The target is ADP-ribose pyrophosphatase from Thermotogae, and the chain used here may be a single domain of it.

Target sequence: MLIGVIFLRTKSHYAVVRGLLIRQGRVLLVKHEHKDRSSFWCLPGGLVEEGETIKQALVREIKEETHLDAVPDELVFVQEFLKEKVLELIFLCRVFSGEAKIGTDPDNPGQPVLTDLAWKFFEELPVLNVKPNRLIQMLVDSGTDALSLAQFTEVLSKDT

The site centres on strands carrying Y14, A15, L87, L89 and F91. Around this largely hydrophobic surface lie an acidic loop (E49, E50, E52) that leads into a helix at I54, a loop bearing E74 and L75, and a stretch near the C-terminus with L149 and F152.

The starting design is a 94-residue minibinder: DDDDDDDDDDRDADERFARIMLEVLRLILEKIQRAKEAGDEERAEELIAVLREFFTNPAFQVLAAYYGGKGLDPGDVEEAVNALIEAIERAARR

Computed backbone of the complex, before any changes:
């Protein structure tokens, strides 16, 4: 019997979905800013919420953050953060429409706010410290033509 | 602010995560099927290896145990994943 009380109480596992939207060697990024003005760039996305599929959550989050209507295509990266109990899923979105412009996040006290949006060249992503590192390196090395499928990266996140 | 609401949220979160895991498994199986239909056996084997690695993660071991999955045979990962999905769907249908 491998199941115990932990199995019945595995409540903190969540999924985050992000979109890899690419045009002419550039990736769409959004910038979040903390109250102390420190900031970070990341792929647009967010939590999968109750009542929606992974792809529905991705479409919703991209629309909210960027005003784009994206069509999720290939799952290209899966990463598990064991300490945080989060599964991160990244989809390539080759088809999208509209004009990218910064959106608004729901007000969440204590969370960084969305402050900017930009198309960045693949070579800029390492300089901006965009995660996950392995996906970013694949884009820099090979572009999107050979980006075909999910690479699992299991990362044990530890407090720094 | 009620503890009752917190308990319902935990159960809903567990169910949401299990559903998400099922969706991920189905997406990977679809990629395997497409690779096989295209005659790309090397690609199919890569994807099966991804499934095998995915199934050894603690989150998926919890899922498999929760829905009555069985220990995985490394040589038959694709069959084990399909069998797990079918078992989960049967249990949910009741």
């Amino acid at each position: 019997m491998l199941i115990g009380v932990i199995f019945l109480r595995t409540k903190s596992h969540y999924a985050v979905v992000r979109g890899l939207l690419i045009r002419q060697g550039r990736v769409l990024l959004v910038k979040h800013e903390h109250k102390d003005r420190s900031s970070f760039w990341c792929l647009p996305g967010g939590l999968v919420e109750e009542g929606e599929t992974i792809k529905q959550a991705l479409v919703r989050e991209i629309k909210e953050e960027t005003h784009l209507d994206a069509v999720p295509d290939e799952l290209v990266f899966v990463q598990e953060f064991l300490k945080e109990k989060v599964l991160e899923l990244i989809f390539l979105c080759r088809v999208f429409s509209g004009e990218a412009k910064i959106g608004t996040d729901p007000d969440n006290p204590g969370q960084p706010v969305l402050t900017d949006l930009a198309w960045k060249f693949f070579e800029e992503l390492p300089v901006l410290n965009v995660k996950p590192n392995r996906l970013i390196q694949m884009l820099v090395d090979s572009g999107t033509d050979a980006l075909s499928l999910a690479q699992f990266t299991e990362v044990l996140s530890k407090d720094t | 602010d009620d503890d009752d609401d917190d308990d319902d949220d935990d159960r809903d979160a567990d169910e949401r995560f299990a559903r998400i895991m099922l969706e991920v498994l189905r997406l990977i199986l679809e990629k395997i099927q497409r690779a096989k239909e295209a005659g790309d056996e090397e690609r199919a084997e890569e994807l099966i290896a991804v499934l095998r690695e995915f199934f050894t993660n603690p989150a998926f071991q919890v899922l498999a145990a929760y829905y009555g999955g069985k220990g995985l045979d490394p040589g038959d990962v694709e069959e084990a994943v399909n069998a797990l999905i079918e078992a989960i769907e049967r249990a949910a249908r009741r």

Its first helix lays F17, I20, V24 and L27 against the site, its second reaches target L149 and F152, and its third touches target H13. All structures and binding outcomes described here come from computation, and none has been measured.

Step 1 makes the binder mutations E23F and L51K. In the first helix, E23 rests against target I54 and hydrogen bonds to its backbone, while L51, in the second, has no consistent target contact. The predicted effect is strongly negative. The variant cannot be placed reliably on the target. Phenylalanine cannot make the hydrogen bond, and lysine might disturb the binder's own packing, so either could be responsible.

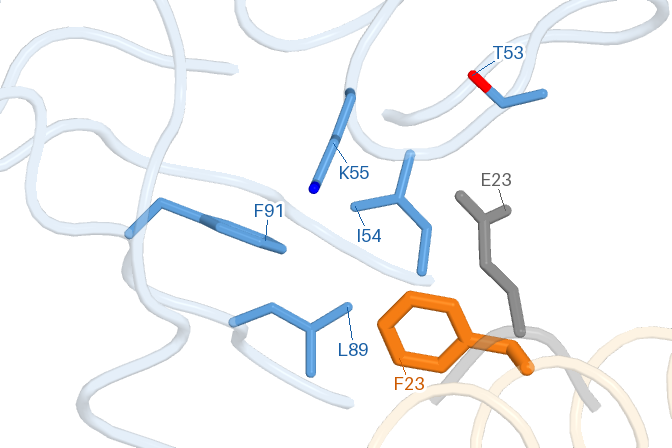
E23F is laid onto the earlier pose, with the old side chain gray, the new one orange and target residues, including T53, I54 and K55, blue. Each close-up shows one of several predicted models, with close polar atoms joined by dashes; some don't hold up in repeat predictions, and the text doesn't count them.

Step 2 pairs E23S, at the same contact with target I54, with E53A in the second helix, where the glutamate lies against target F152. The variant scores far below the starting design. No dependable binding mode emerges. Serine may be too short to reach the target backbone, and alanine offers less packing surface.

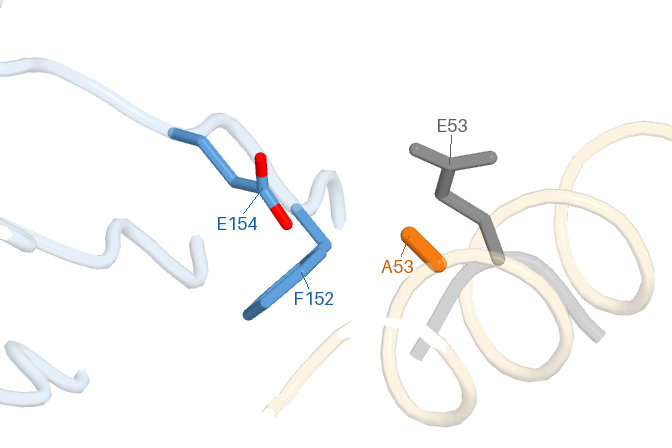
E53A is shown with target F152 and E154.

Step 3 combines E23Q, again opposite target I54, with L47I, at a second-helix leucine that touches target L149. It comes out behind in the prediction, with its placement uncertain. Glutamine keeps glutamate's length without its charge, which hints that charge matters, although the isoleucine may share the blame.

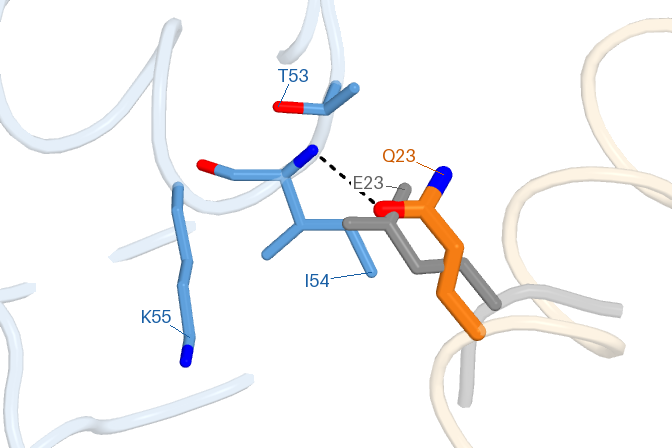
E23Q appears beside target T53, I54 and K55.

Step 4 tries E23K and F54M. Binder E23 holds the backbone of target I54, and F54, in the second helix, sits among target V78, L87 and F152. The result is a far poorer predicted binder. Its contacts cannot be read with confidence, but losing a hydrogen-bond acceptor and losing an aromatic ring are both plausible costs.

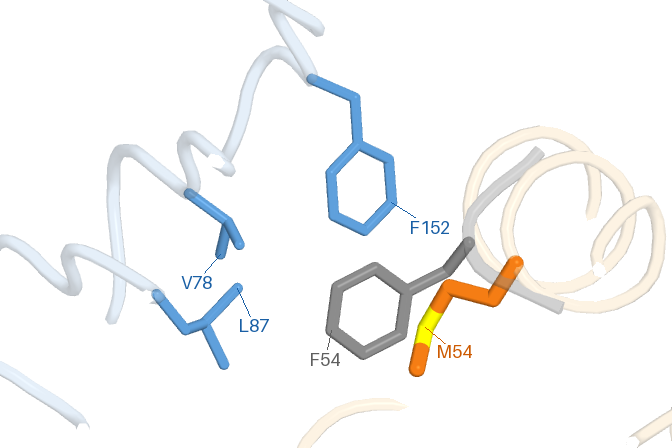
F54M is laid onto the earlier pose among target V78, L87 and F152.

Step 5 is R19M, at a first-helix arginine that hydrogen bonds to the backbone of target E52. The predicted effect is negative, and the complex is no longer well defined. Methionine has neither the hydrogen-bond donors nor the positive charge that probably suit this acidic loop.

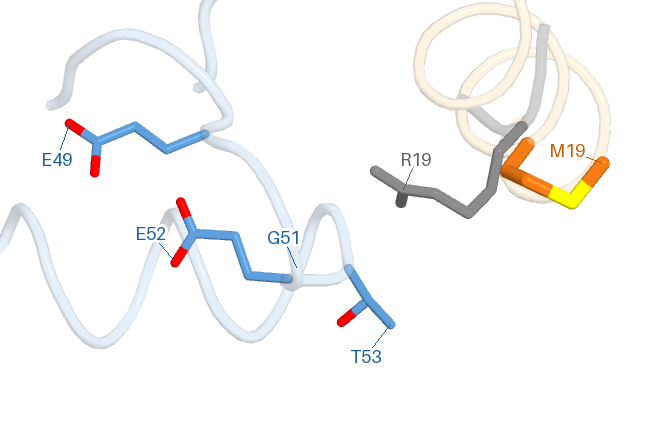
R19M is shown with target E49, G51, E52 and T53.

Step 6 introduces F17W and Y66F. Binder F17 lies against target H13 and Y14, whereas Y66, in the third helix, makes no lasting target contact. The pair scores below the starting design and yields no trustworthy arrangement. Tryptophan may be too bulky here, though an effect of removing the tyrosine hydroxyl cannot be excluded.

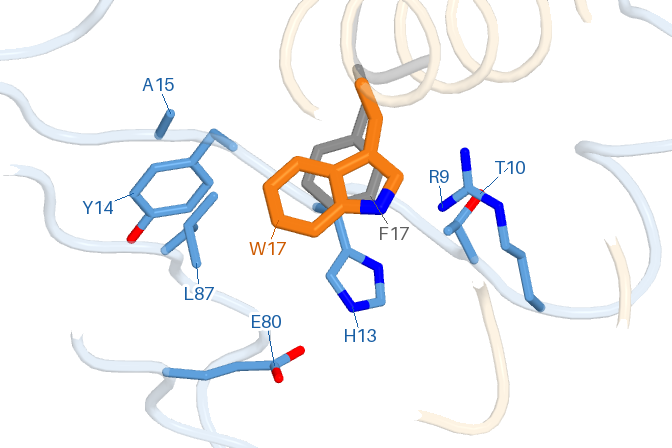
F17W is drawn among target residues including H13, Y14, A15 and L87.

Step 7 makes E23L alone, replacing the glutamate bonded to target I54. This variant comes out far behind in the prediction. It has no reliable placement, and here the loss belongs to one mutation. Leucine could supply hydrophobic packing, so the carboxylate is probably what is missed.

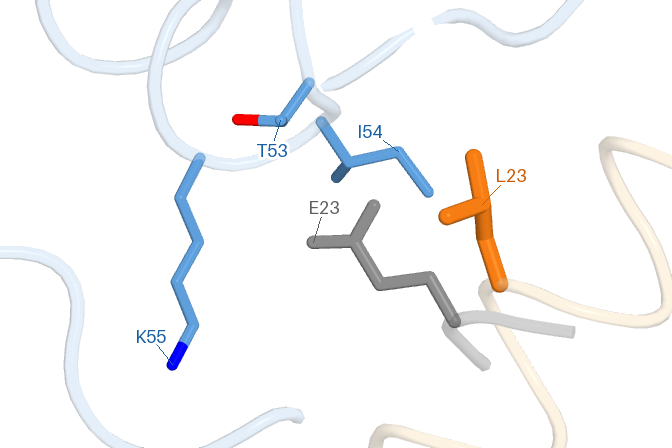
E23L is shown beside target T53, I54 and K55.

Step 8 is P58N, at the start of the third helix, where proline grazes target L82. The predicted effect is positive, and the variant becomes the running best. N58 only brushes target H13, but binder V62 now packs against that histidine. Replacing the rigid proline may let the helix settle more closely onto the target.

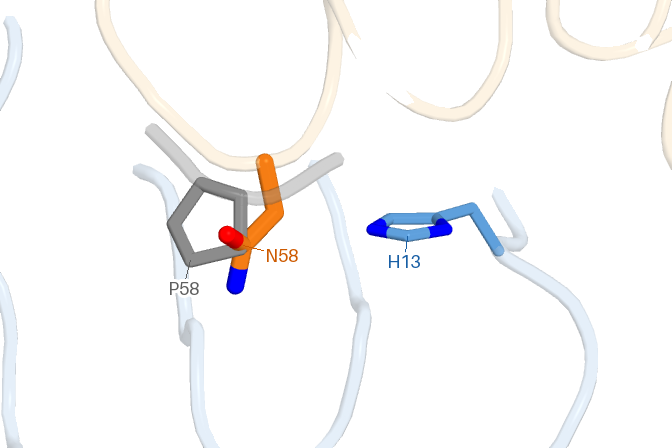
P58N appears near target H13, with the old binder laid onto the new pose.

Step 9 adds E23R to this running best, in which E23 touches target T53 and I54 and keeps its backbone hydrogen bond. The variant is a far poorer predicted binder, with no clear position on the target. Backbone amides near the start of a helix generally favor an acidic acceptor, so a positively charged donor is likely a mismatch.

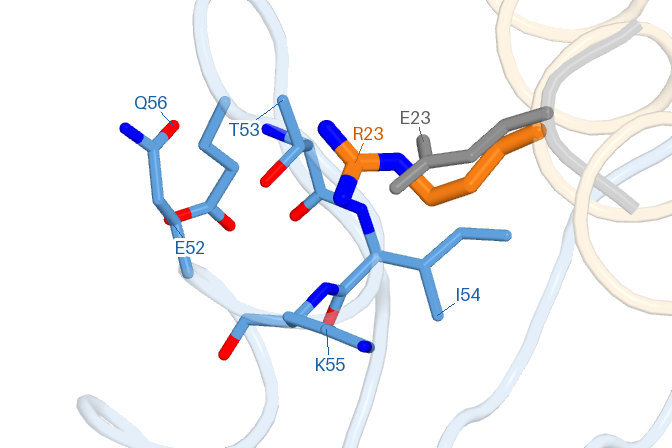
E23R is laid onto the earlier pose beside target E52 through Q56.

Step 10 makes L47I and F54Q. In the running best, L47 has no consistent target contact, and F54 packs against target V78 and L87. The pair scores below the running best. The binder shifts: I47 meets target L149 and R43 hydrogen bonds to target S148, but Q54 only skims target T153. Binder R16 loses its contacts with target E49 and E50, and binder D12 approaches the like-charged E50. A polar amide probably suits the hydrophobic patch poorly, though neither mutation is tested alone.

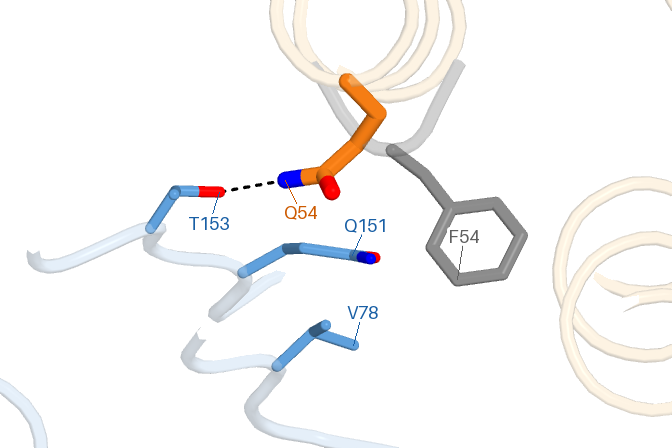
F54Q is shown with target V78, Q151 and T153, with the old binder laid onto the new pose.

Step 11 combines L47E with N57S. Binder L47 lacks a steady partner, and N57, in the loop before the third helix, lightly touches target E80. The variant comes out ahead in the prediction, and both mutations are carried forward. E47 grazes target S148 and L149, S57 packs against target F152, and binder E53 gains a hydrogen bond to the F152 backbone. Binder K31 loses its packing on target L75. A closer fit around target F152 may explain the gain, but the credit cannot be divided.

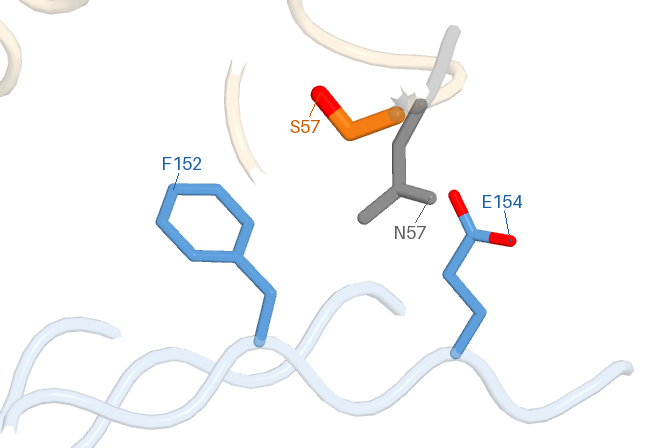
N57S appears with target F152 and E154, with the old binder laid onto the new pose.

Step 12 makes A13K and L27V in the first helix. A13 just reaches target S12, while L27 rests on target L75 and F91. The predicted effect is strongly negative. In a shifted pose, K13 brushes target S12 and Y14, V27 retains only target L75, and binder R16 loses its salt bridge to target E50. Valine may be too short to reach target F91, and the longer lysine may help displace the helix.

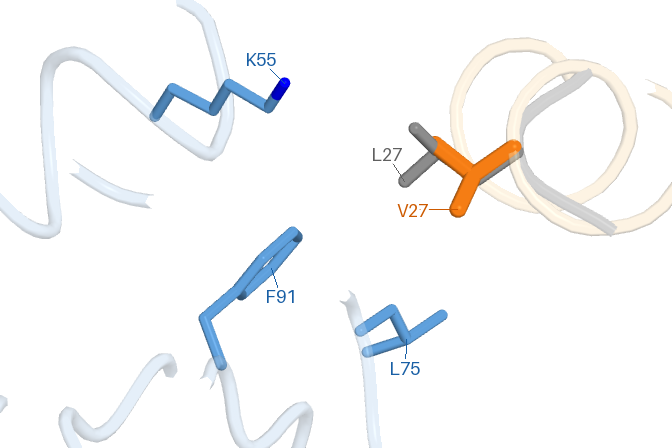
L27V is shown with target K55, L75 and F91.

Step 13 tries D12S and R16K. Binder D12 lightly touches target E50, while R16 packs against target Y14 and E50 and forms a salt bridge with the latter. The variant scores about level with the running best and is not kept. S12 still grazes target E50, K16 packs against it without a salt bridge, and binder E23 adds contact with target T53. The bridge therefore seems dispensable, unless removing the nearby aspartate offsets its loss.

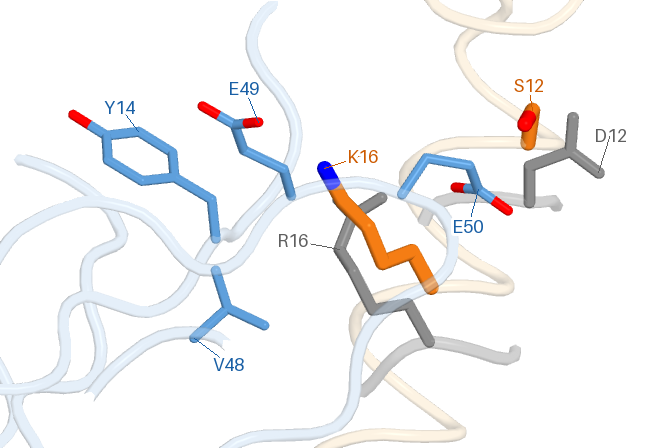
R16K and D12S are drawn with target Y14, V48, E49 and E50.

Step 14 pairs E23R with E46R. E23 still bonds to the backbone of target I54, and E46, in the second helix, skims target L149. The variant scores far below the running best. The binder moves, R23 touches target I54 without the hydrogen bond, R46 grazes target S148, and binder E53 no longer packs against target F152. Given step 9, E23R is the likelier cause.

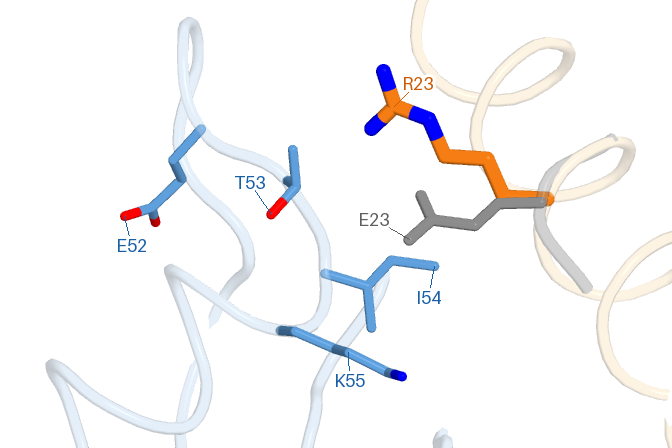
E23R is shown beside target E52, T53, I54 and K55.

Step 15 makes R16T and I20V. R16 contacts target Y14 and pairs with target E50, and I20 nestles among target A15, V48 and I54. The variant is a better predicted binder and becomes the running best. T16 packs against target V48, V20 keeps the isoleucine's partners, and binder A13 now rests on target Y14. Binder D12 also comes against target E50, despite their like charges. The smaller side chains may together let the helix sit closer, outweighing the lost salt bridge.

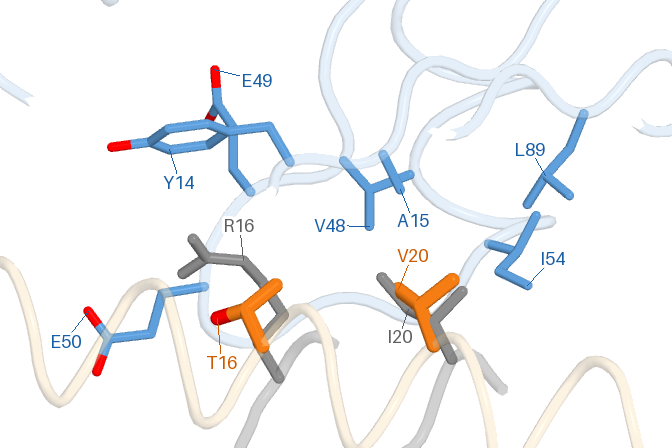
I20V and R16T appear among target residues including Y14, A15, V48, E50 and I54.

Step 16 introduces D10V and D12R early in the first helix. D10 brushes target R9 and S12, and D12 lies against the acidic target E50. The predicted effect is roughly neutral, so the running best stands. V10 grazes target S12, and R12 forms a salt bridge with target E50. Binder R43, E46 and V50 gain contacts with target S148, L149 and A150 respectively, while T16 loses its packing on target V48. The contacts do not readily explain the lack of gain, although exposed salt bridges often contribute little.

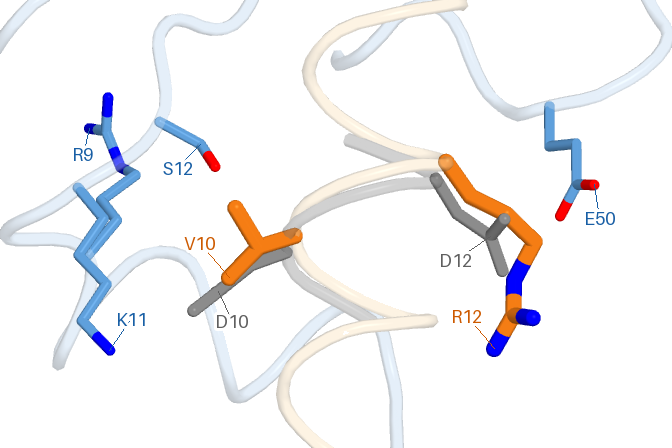
D10V and D12R are shown with target R9, K11, S12 and E50.

The best design overall is the one from step 15, carrying R16T, I20V, L47E, N57S and P58N. It is a far better predicted binder than the starting design, and its interface is modelled with confidence.

Final sequence: DDDDDDDDDDRDADETFARVMLEVLRLILEKIQRAKEAGDEERAEEEIAVLREFFTSNAFQVLAAYYGGKGLDPGDVEEAVNALIEAIERAARR

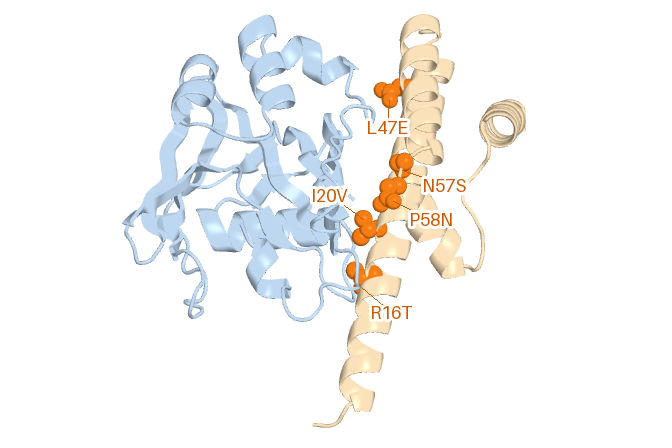
The whole final complex shows the target in pale blue, the binder in pale orange and the side chains that differ from the start as orange spheres.

Against this target, the predictions most clearly favor glutamate at binder position 23, hydrogen bonded to the backbone of target I54. Every variant replacing it fares worse, and leucine and arginine each do so alone. Around it, the modelled interface uses a hydrophobic helix face: F17 on target H13, Y14 and L87, V20 on target A15, V48 and I54, V24 on target L89, and L27 on target F91. Compact side chains at binder positions 16 and 20 are favored as a pair. Arginine is preferred to methionine at 19, where it bonds to the backbone of target E52. Binder K31 and R34 form salt bridges with target E74, though they, like V24, are untested.

Beyond the first helix, the predictions favor covering target F152, which binder V50, E53 and F54 do with help from I28. They prefer E47 and S57 together, and asparagine over proline at 58. In the final model, the backbone of binder N58 and A59 hydrogen bonds to target E80, and V62 meets target H13. Enlarging binder F17, shortening L27 or E53, and removing the ring of F54 all look risky, although each is seen only alongside another mutation. Adding a salt bridge to target E50 brings no clear predicted benefit in the one variant that does so.